# Side-chain requirements for an antibody Fv against a YbaB/EbfC family protein

The site on this YbaB/EbfC family nucleoid-associated protein from Micromonosporaceae poses a mixed chemical problem. A helix presents long polar and charged side chains, while neighboring strands and loops offer small residues and exposed backbone. An antibody must complement both surfaces at once. All structures and effects described here are model predictions that no experiment has checked.

Target: MATATDAMSDRIQELRVTVADGNGLVEVTIDSVGALVDLRLGQRVQRVAPDVVARTIMTTIALAKRQLADHAQEIIGDTLGTDSPAARAIAERVGQQLRDADPAAGDQGEQYGR

Starting Fv: VH: QVQLQESGPGLVKPSETLSLTCTVSGGSISYYYWSWIRQPPGKGLEWIGYINSGGNANYNPSLKSRVTISVDTSKKQFSLKLSSVTAADTAVYYCARLHNYSRSNYFDIWGQGTMVTVSS VL: QSALTQPASVSGSPGQSITISCTGTSSDIEDIDYVSWYQQHPGKAPKFMIYDVSKRASGVSNRFSGSKSGNTASLTISGLQAEDEADYYCSSYGRFMRLAFGGGTKLTVL

Numbering is sequential along each chain. Antibody residues carry HC (heavy chain) or LC (light chain), and all others belong to the target. Each variant is made from, and compared with, the incumbent, the best design so far.

## HC Tyr31→Phe / HC Tyr33→Asp / LC Phe96→Arg

HC Tyr31 lies along Gln67, Asp70, His71 and Glu74, hydrogen-bonding to His71, and HC Tyr33 rests against Gln67. LC Phe96 covers Gly24, Val26, Glu27, Leu41 and Gly42. Predicted affinity is far lower, and no reliable complex emerges. Placing arginine on a largely nonpolar patch may be costly, but the mutations cannot be separated.

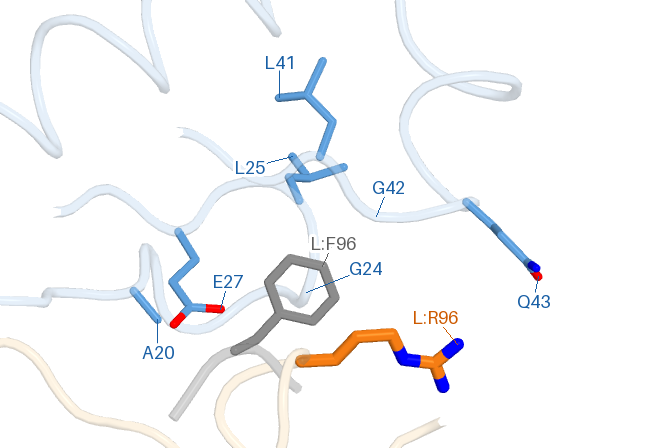
LC Phe96→Arg overlaid on the incumbent's pose near Gly24, Glu27 and Leu41, with the old side chain gray, the new one orange and target residues blue. Each close-up shows one of several predicted models, with close polar atoms joined by dashes; the description keeps to bonds found in a majority of the models.

## HC Tyr32→Val / LC Phe96→Ser / LC Arg98→Lys

HC Tyr32 hydrogen-bonds to Glu74, LC Phe96 covers the Val26 patch, and LC Arg98 grazes Asn23 and Gly24. The variant ranks far worse. Its binding mode is unresolved, though shrinking aromatic residues on both sides of the site plausibly removes too much contact.

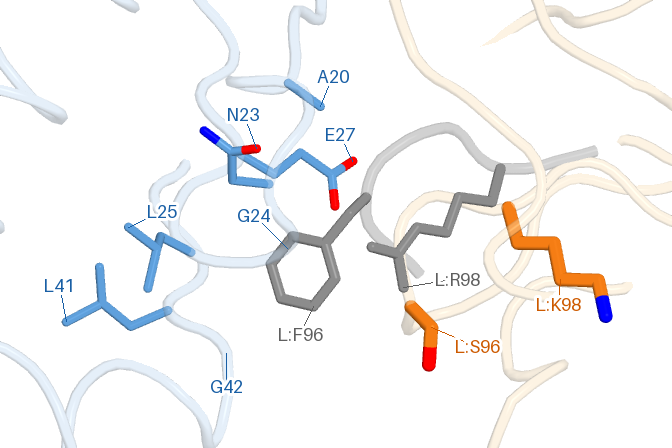
LC Phe96→Ser / LC Arg98→Lys overlaid on the incumbent's pose near Asn23, Gly24 and Glu27.

## HC Ser102→Tyr / LC Tyr93→Gln / LC Arg98→Ile

HC Ser102, in CDR-H3, makes backbone hydrogen bonds with Arg16 and Thr18. LC Tyr93 bonds to Glu27, and LC Arg98 skims Asn23 and Gly24. The combination is computed to be favorable and becomes the incumbent. HC Tyr102 keeps the Arg16 bond and reaches Thr29, while neither new LC residue holds a steady contact. LC Phe96 adds Arg40, and the LC Met97 backbone bonds to Glu27, so better seating of CDR-L3 may contribute.

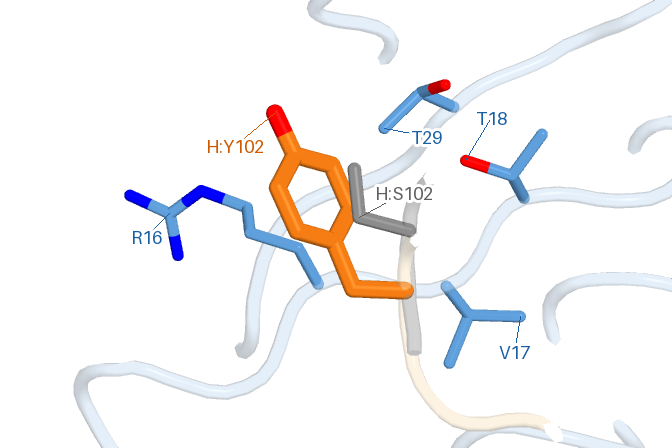
HC Ser102→Tyr beside Arg16, Thr18 and Thr29.

## LC Met97→Ser

LC Met97 lies across Thr18, Val19 and Ala20, with its backbone bonded to Glu27. This mutation alone makes predicted affinity far lower, leaving no dependable pose. Serine is probably too short and polar to cover this strand.

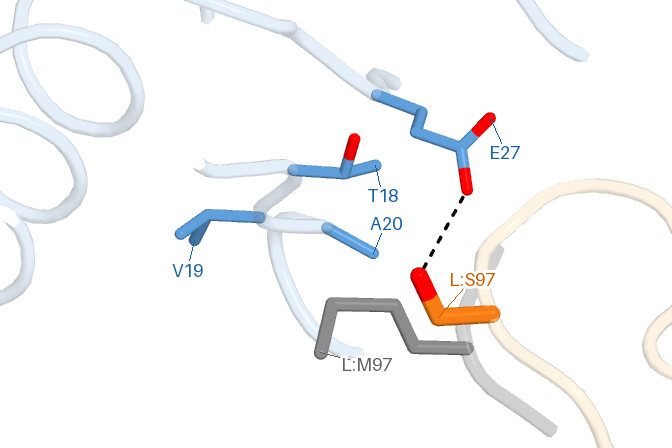
LC Met97→Ser near Thr18, Val19, Ala20 and Glu27.

## HC Tyr31→Phe / HC Asn58→Met / LC Arg95→Met

HC Tyr31 contacts Asp70 and Glu74 and bonds to Gln67 through its backbone. HC Asn58 meets Gly22, and LC Arg95 sits near the like-charged Arg40. The result is computed to be strongly unfavorable. Any relief of repulsion is apparently outweighed, but without a trustworthy pose the cause is unclear.

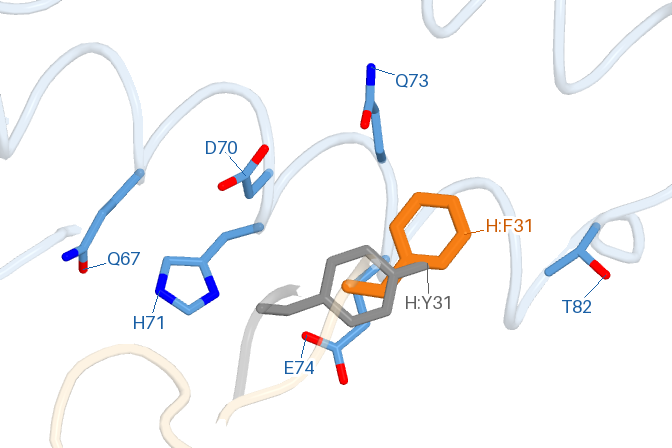
HC Tyr31→Phe beside Gln67, Asp70, His71 and Glu74.

## HC Tyr32→Arg / HC Tyr33→Phe / LC Phe96→Leu

In the incumbent, HC Tyr32 has no persistent contact, HC Tyr33 leans on Gln67, and LC Phe96 spans the patch from Gly24 to Arg40. Predicted affinity is essentially unchanged, and the incumbent stays. Both new HC residues brush Gln67. LC Leu96 loses Arg40 and Leu41 but retains Gly24, Val26, Gly42 and the backbone bond to Glu27, suggesting that an aromatic ring is dispensable here.

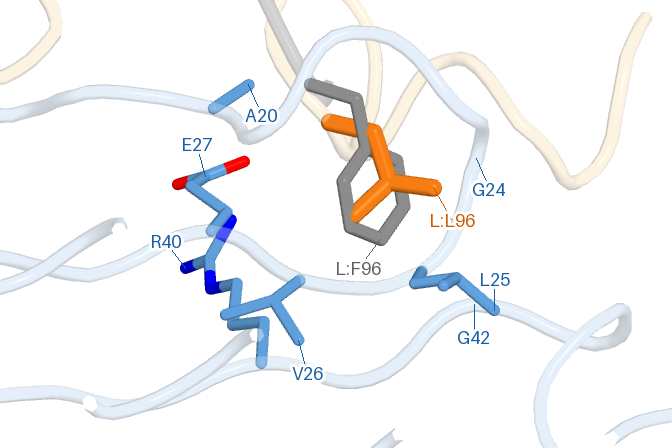
LC Phe96→Leu against Gly24, Val26, Glu27 and Gly42.

## HC Tyr31→His / HC Tyr33→Asp / HC Ala57→Ser

HC Tyr31 and HC Tyr33 engage the helix from Gln67 to Glu74, while HC Ala57 lightly touches Asp21 and Gly22. This variant ranks far worse. HC His31 still meets Asp70 and Glu74 but lacks the Gln67 bond, HC Asp33 only grazes Gln67, and HC Ser57 skims Gly22. Thinner coverage of Gln67 is a possible cause.

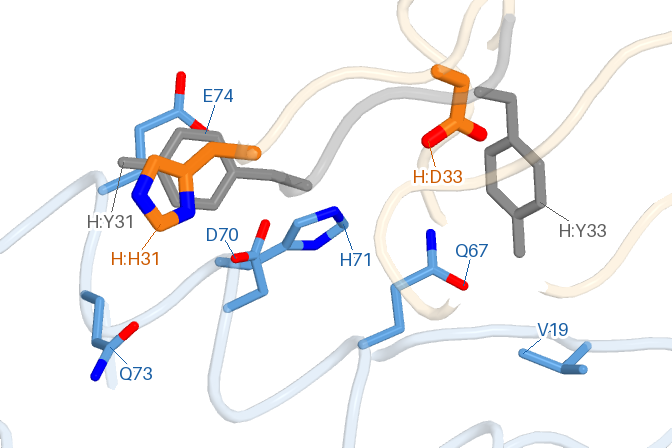
HC Tyr31→His / HC Tyr33→Asp near Gln67, Asp70 and Glu74.

## HC Asn52→Asp / HC Tyr102→Ser / LC Asp31→Ile

HC Asn52 hydrogen-bonds to Gln67, HC Tyr102 contacts Arg16 and Thr29, and LC Asp31 has no steady partner. Predicted affinity is lower. HC Asp52 keeps its bond, HC Ser102 bonds to Arg16 but loses Thr29, and LC Ile31 remains unengaged. The bonds from HC Tyr31 to Gln67 and HC Asn56 to Ala20 also disappear, so the cost may be distributed.

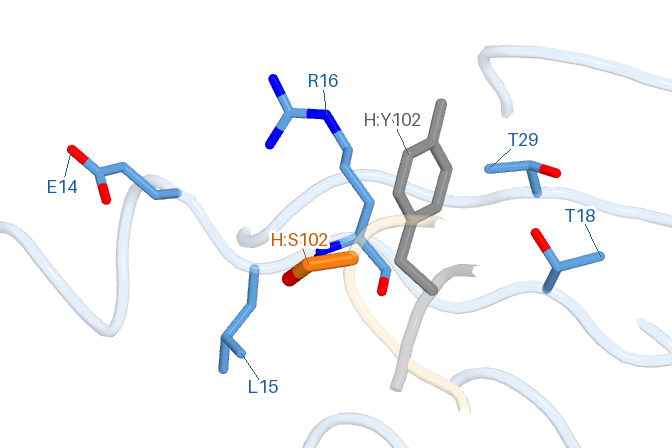
HC Tyr102→Ser near Arg16, Thr18 and Thr29.

## HC Tyr31→Ile

HC Tyr31, in CDR-H1, lies against Asp70 and Glu74, with a backbone bond to Gln67. The variant ranks better and is carried forward. Isoleucine gives up that bond but contacts His71 as well as Asp70 and Glu74. A compact, branched side chain may fit the helix surface more closely than a ring.

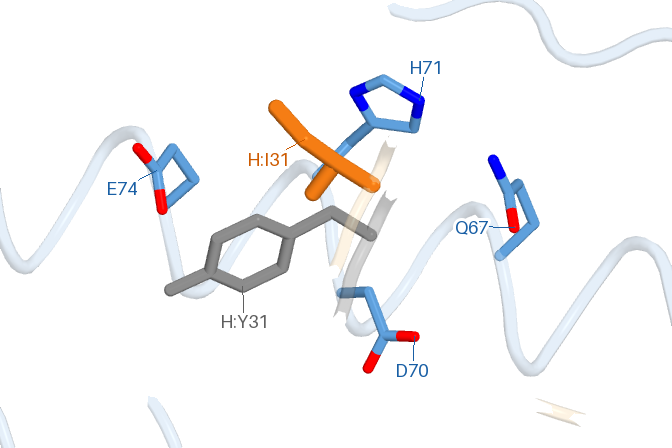
HC Tyr31→Ile against Asp70, His71 and Glu74.

## HC Asn56→Trp / HC Tyr101→Met / LC Met97→Tyr

HC Asn56 bonds to the Ala20 backbone and touches Leu63, HC Tyr101 meets Leu15, and LC Met97 covers Thr18 through Ala20. Predicted affinity is far lower, with no credible docking arrangement. Bulky rings on either side of Ala20 may crowd the strand.

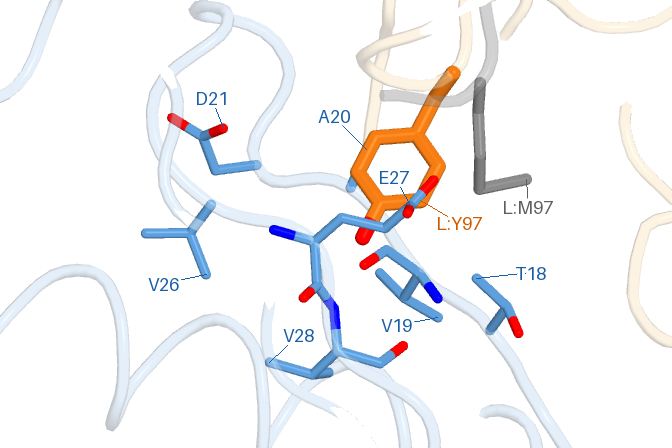
LC Met97→Tyr overlaid on the incumbent's pose near Thr18, Val19 and Ala20.

## HC Gly54→Glu

HC Gly54, in CDR-H2, makes only glancing contact with Arg66. The mutation is computed to be unfavorable. Glutamate forms a salt bridge with Arg66 but also approaches Asp70, and that repulsion may outweigh the attraction in this pose.

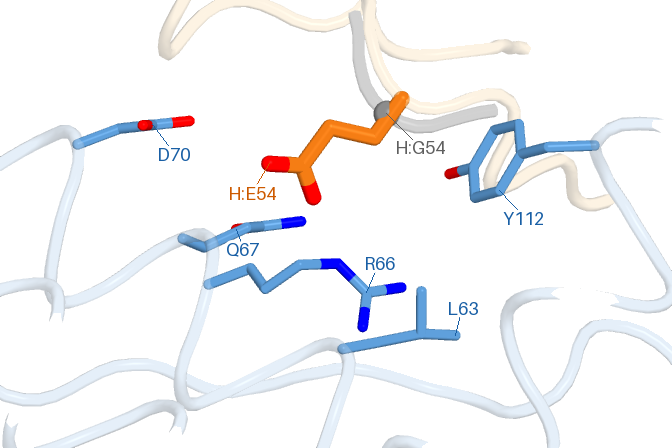
HC Gly54→Glu near Arg66 and Asp70.

## HC Ser30→Arg / HC Gly54→Glu / HC Tyr102→Thr

HC Ser30 grazes Glu74, HC Gly54 grazes Arg66, and HC Tyr102 rests against Arg16 and Thr29. Predicted affinity is higher, making this the incumbent. HC Glu54 bridges to Arg66, now without the close approach to Asp70, which HC Arg30 lightly touches. HC Thr102 only brushes Arg16, while HC Tyr32 gains His71 and a hydrogen bond to Glu74. The arginine may offset the local negative charge, although its effect is not isolated.

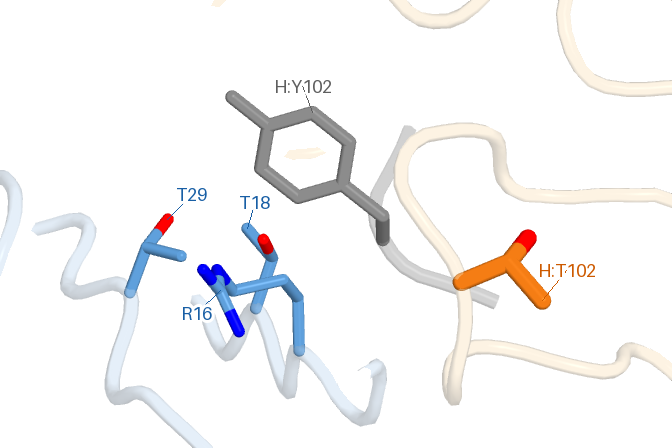
HC Tyr102→Thr near Arg16, Thr18 and Thr29.

## HC Tyr32→His / HC Glu54→Phe / LC Phe96→Val

HC Tyr32 engages His71 and Glu74, HC Glu54 pairs with Arg66, and LC Phe96 covers the Val26 patch. The variant ranks about level and is not adopted. HC His32 only skims His71, and LC Val96 keeps Gly24, Val26 and Glu27 but loses Arg40 through Gly42. HC Phe54 spreads over Leu63, Arg66 and Gln67, perhaps compensating for these losses and the salt bridge.

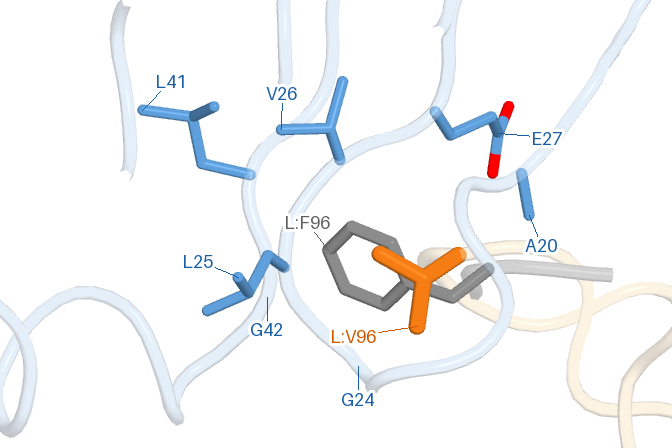
LC Phe96→Val against Gly24, Val26 and Glu27.

## LC Met97→Ser

In this incumbent, LC Met97 still covers Thr18 through Ala20 and bonds to Glu27. The mutation is computed to be strongly unfavorable, with no settled pose. The intervening HC changes apparently cannot replace the methionine's contact with the strand.

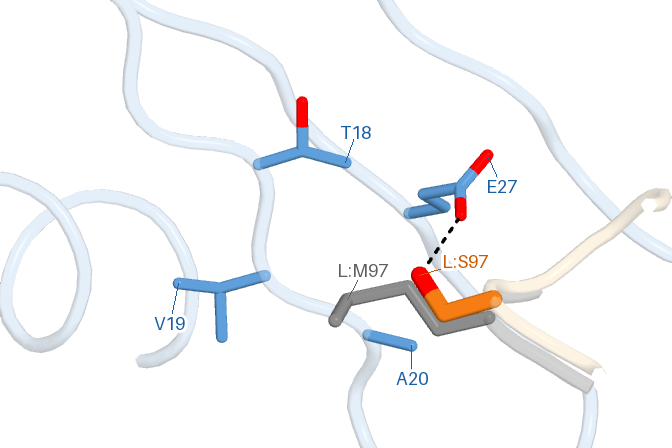
LC Met97→Ser beside Thr18, Val19 and Ala20.

## HC Tyr106→Ala / LC Gln93→Lys / LC Phe96→Ile

HC Tyr106 has no lasting target contact, LC Gln93 grazes Thr18 and Glu27, and LC Phe96 occupies the Val26 patch. The variant ranks far worse and yields no reliable complex. Since leucine and valine at LC 96 appear in neutral variants, suspicion falls partly on the added charge or on lost support for CDR-H3, but no contacts settle the question.

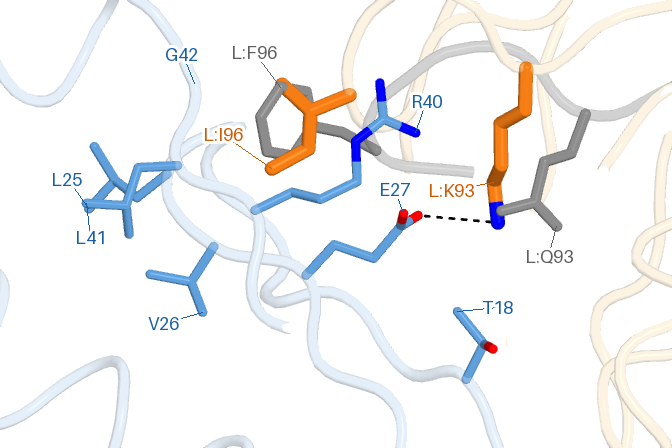
LC Phe96→Ile / LC Gln93→Lys near Thr18, Val26, Glu27 and Arg40.

## LC Met97→Tyr

The LC Met97 side chain runs along Thr18, Val19 and Ala20. With tyrosine as the only change, predicted affinity is far lower and the pose is undetermined. Together with the serine results, this suggests that the strand needs a long, flexible, nonpolar partner and that bulk alone does not suffice.

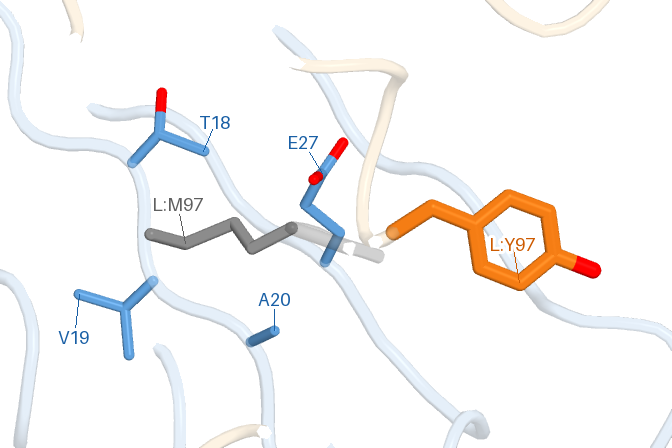
LC Met97→Tyr near Thr18, Val19, Ala20 and Glu27.

## What this target wants from a binder

The best design carries HC Ser30→Arg / HC Tyr31→Ile / HC Gly54→Glu / HC Ser102→Thr / LC Tyr93→Gln / LC Arg98→Ile. It ranks far better than the start, with moderate confidence in its modelled interface.

Final Fv: VH: QVQLQESGPGLVKPSETLSLTCTVSGGSIRIYYWSWIRQPPGKGLEWIGYINSEGNANYNPSLKSRVTISVDTSKKQFSLKLSSVTAADTAVYYCARLHNYTRSNYFDIWGQGTMVTVSS VL: QSALTQPASVSGSPGQSITISCTGTSSDIEDIDYVSWYQQHPGKAPKFMIYDVSKRASGVSNRFSGSKSGNTASLTISGLQAEDEADYYCSSQGRFMILAFGGGTKLTVL

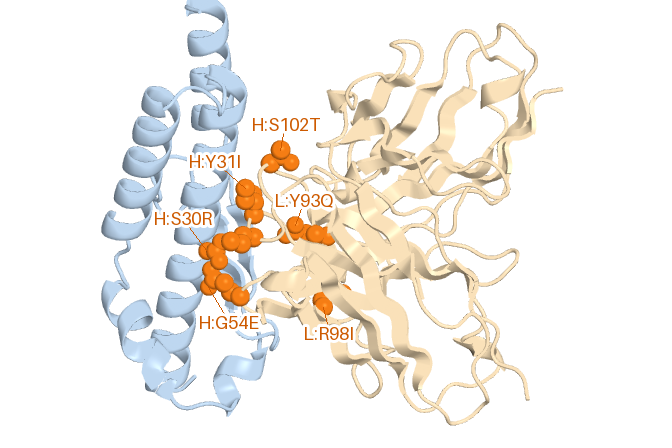
The final complex, with the target pale blue, the Fv pale orange and side chains that differ from the start as orange spheres.

On the strands, the predictions favor methionine at LC 97 across Thr18 through Ala20 and a hydrophobic residue at LC 96 over Gly24 and Val26, both with backbone bonds to Glu27. Phenylalanine at LC 96 gives the widest coverage, though leucine and valine are tolerated in some combinations.

On the helix, they favor compact isoleucine at HC 31 against His71 and Glu74. The best design also has tyrosines at HC 32, 33 and 101 covering Gln67, His71 and Glu74, while HC Asn56 and HC Asn100 bond to the backbone of Ala20 and Thr18. Glutamate at HC 54 pairs with Arg66, but is favored only alongside HC Arg30 and HC Thr102.

The predictions argue most clearly against serine or tyrosine at LC 97 and an uncompensated acid near Asp70. Arginine or serine at LC 96, aspartate at HC 33, and phenylalanine or histidine at HC 31 also warrant caution, although each appears only in combination with other mutations.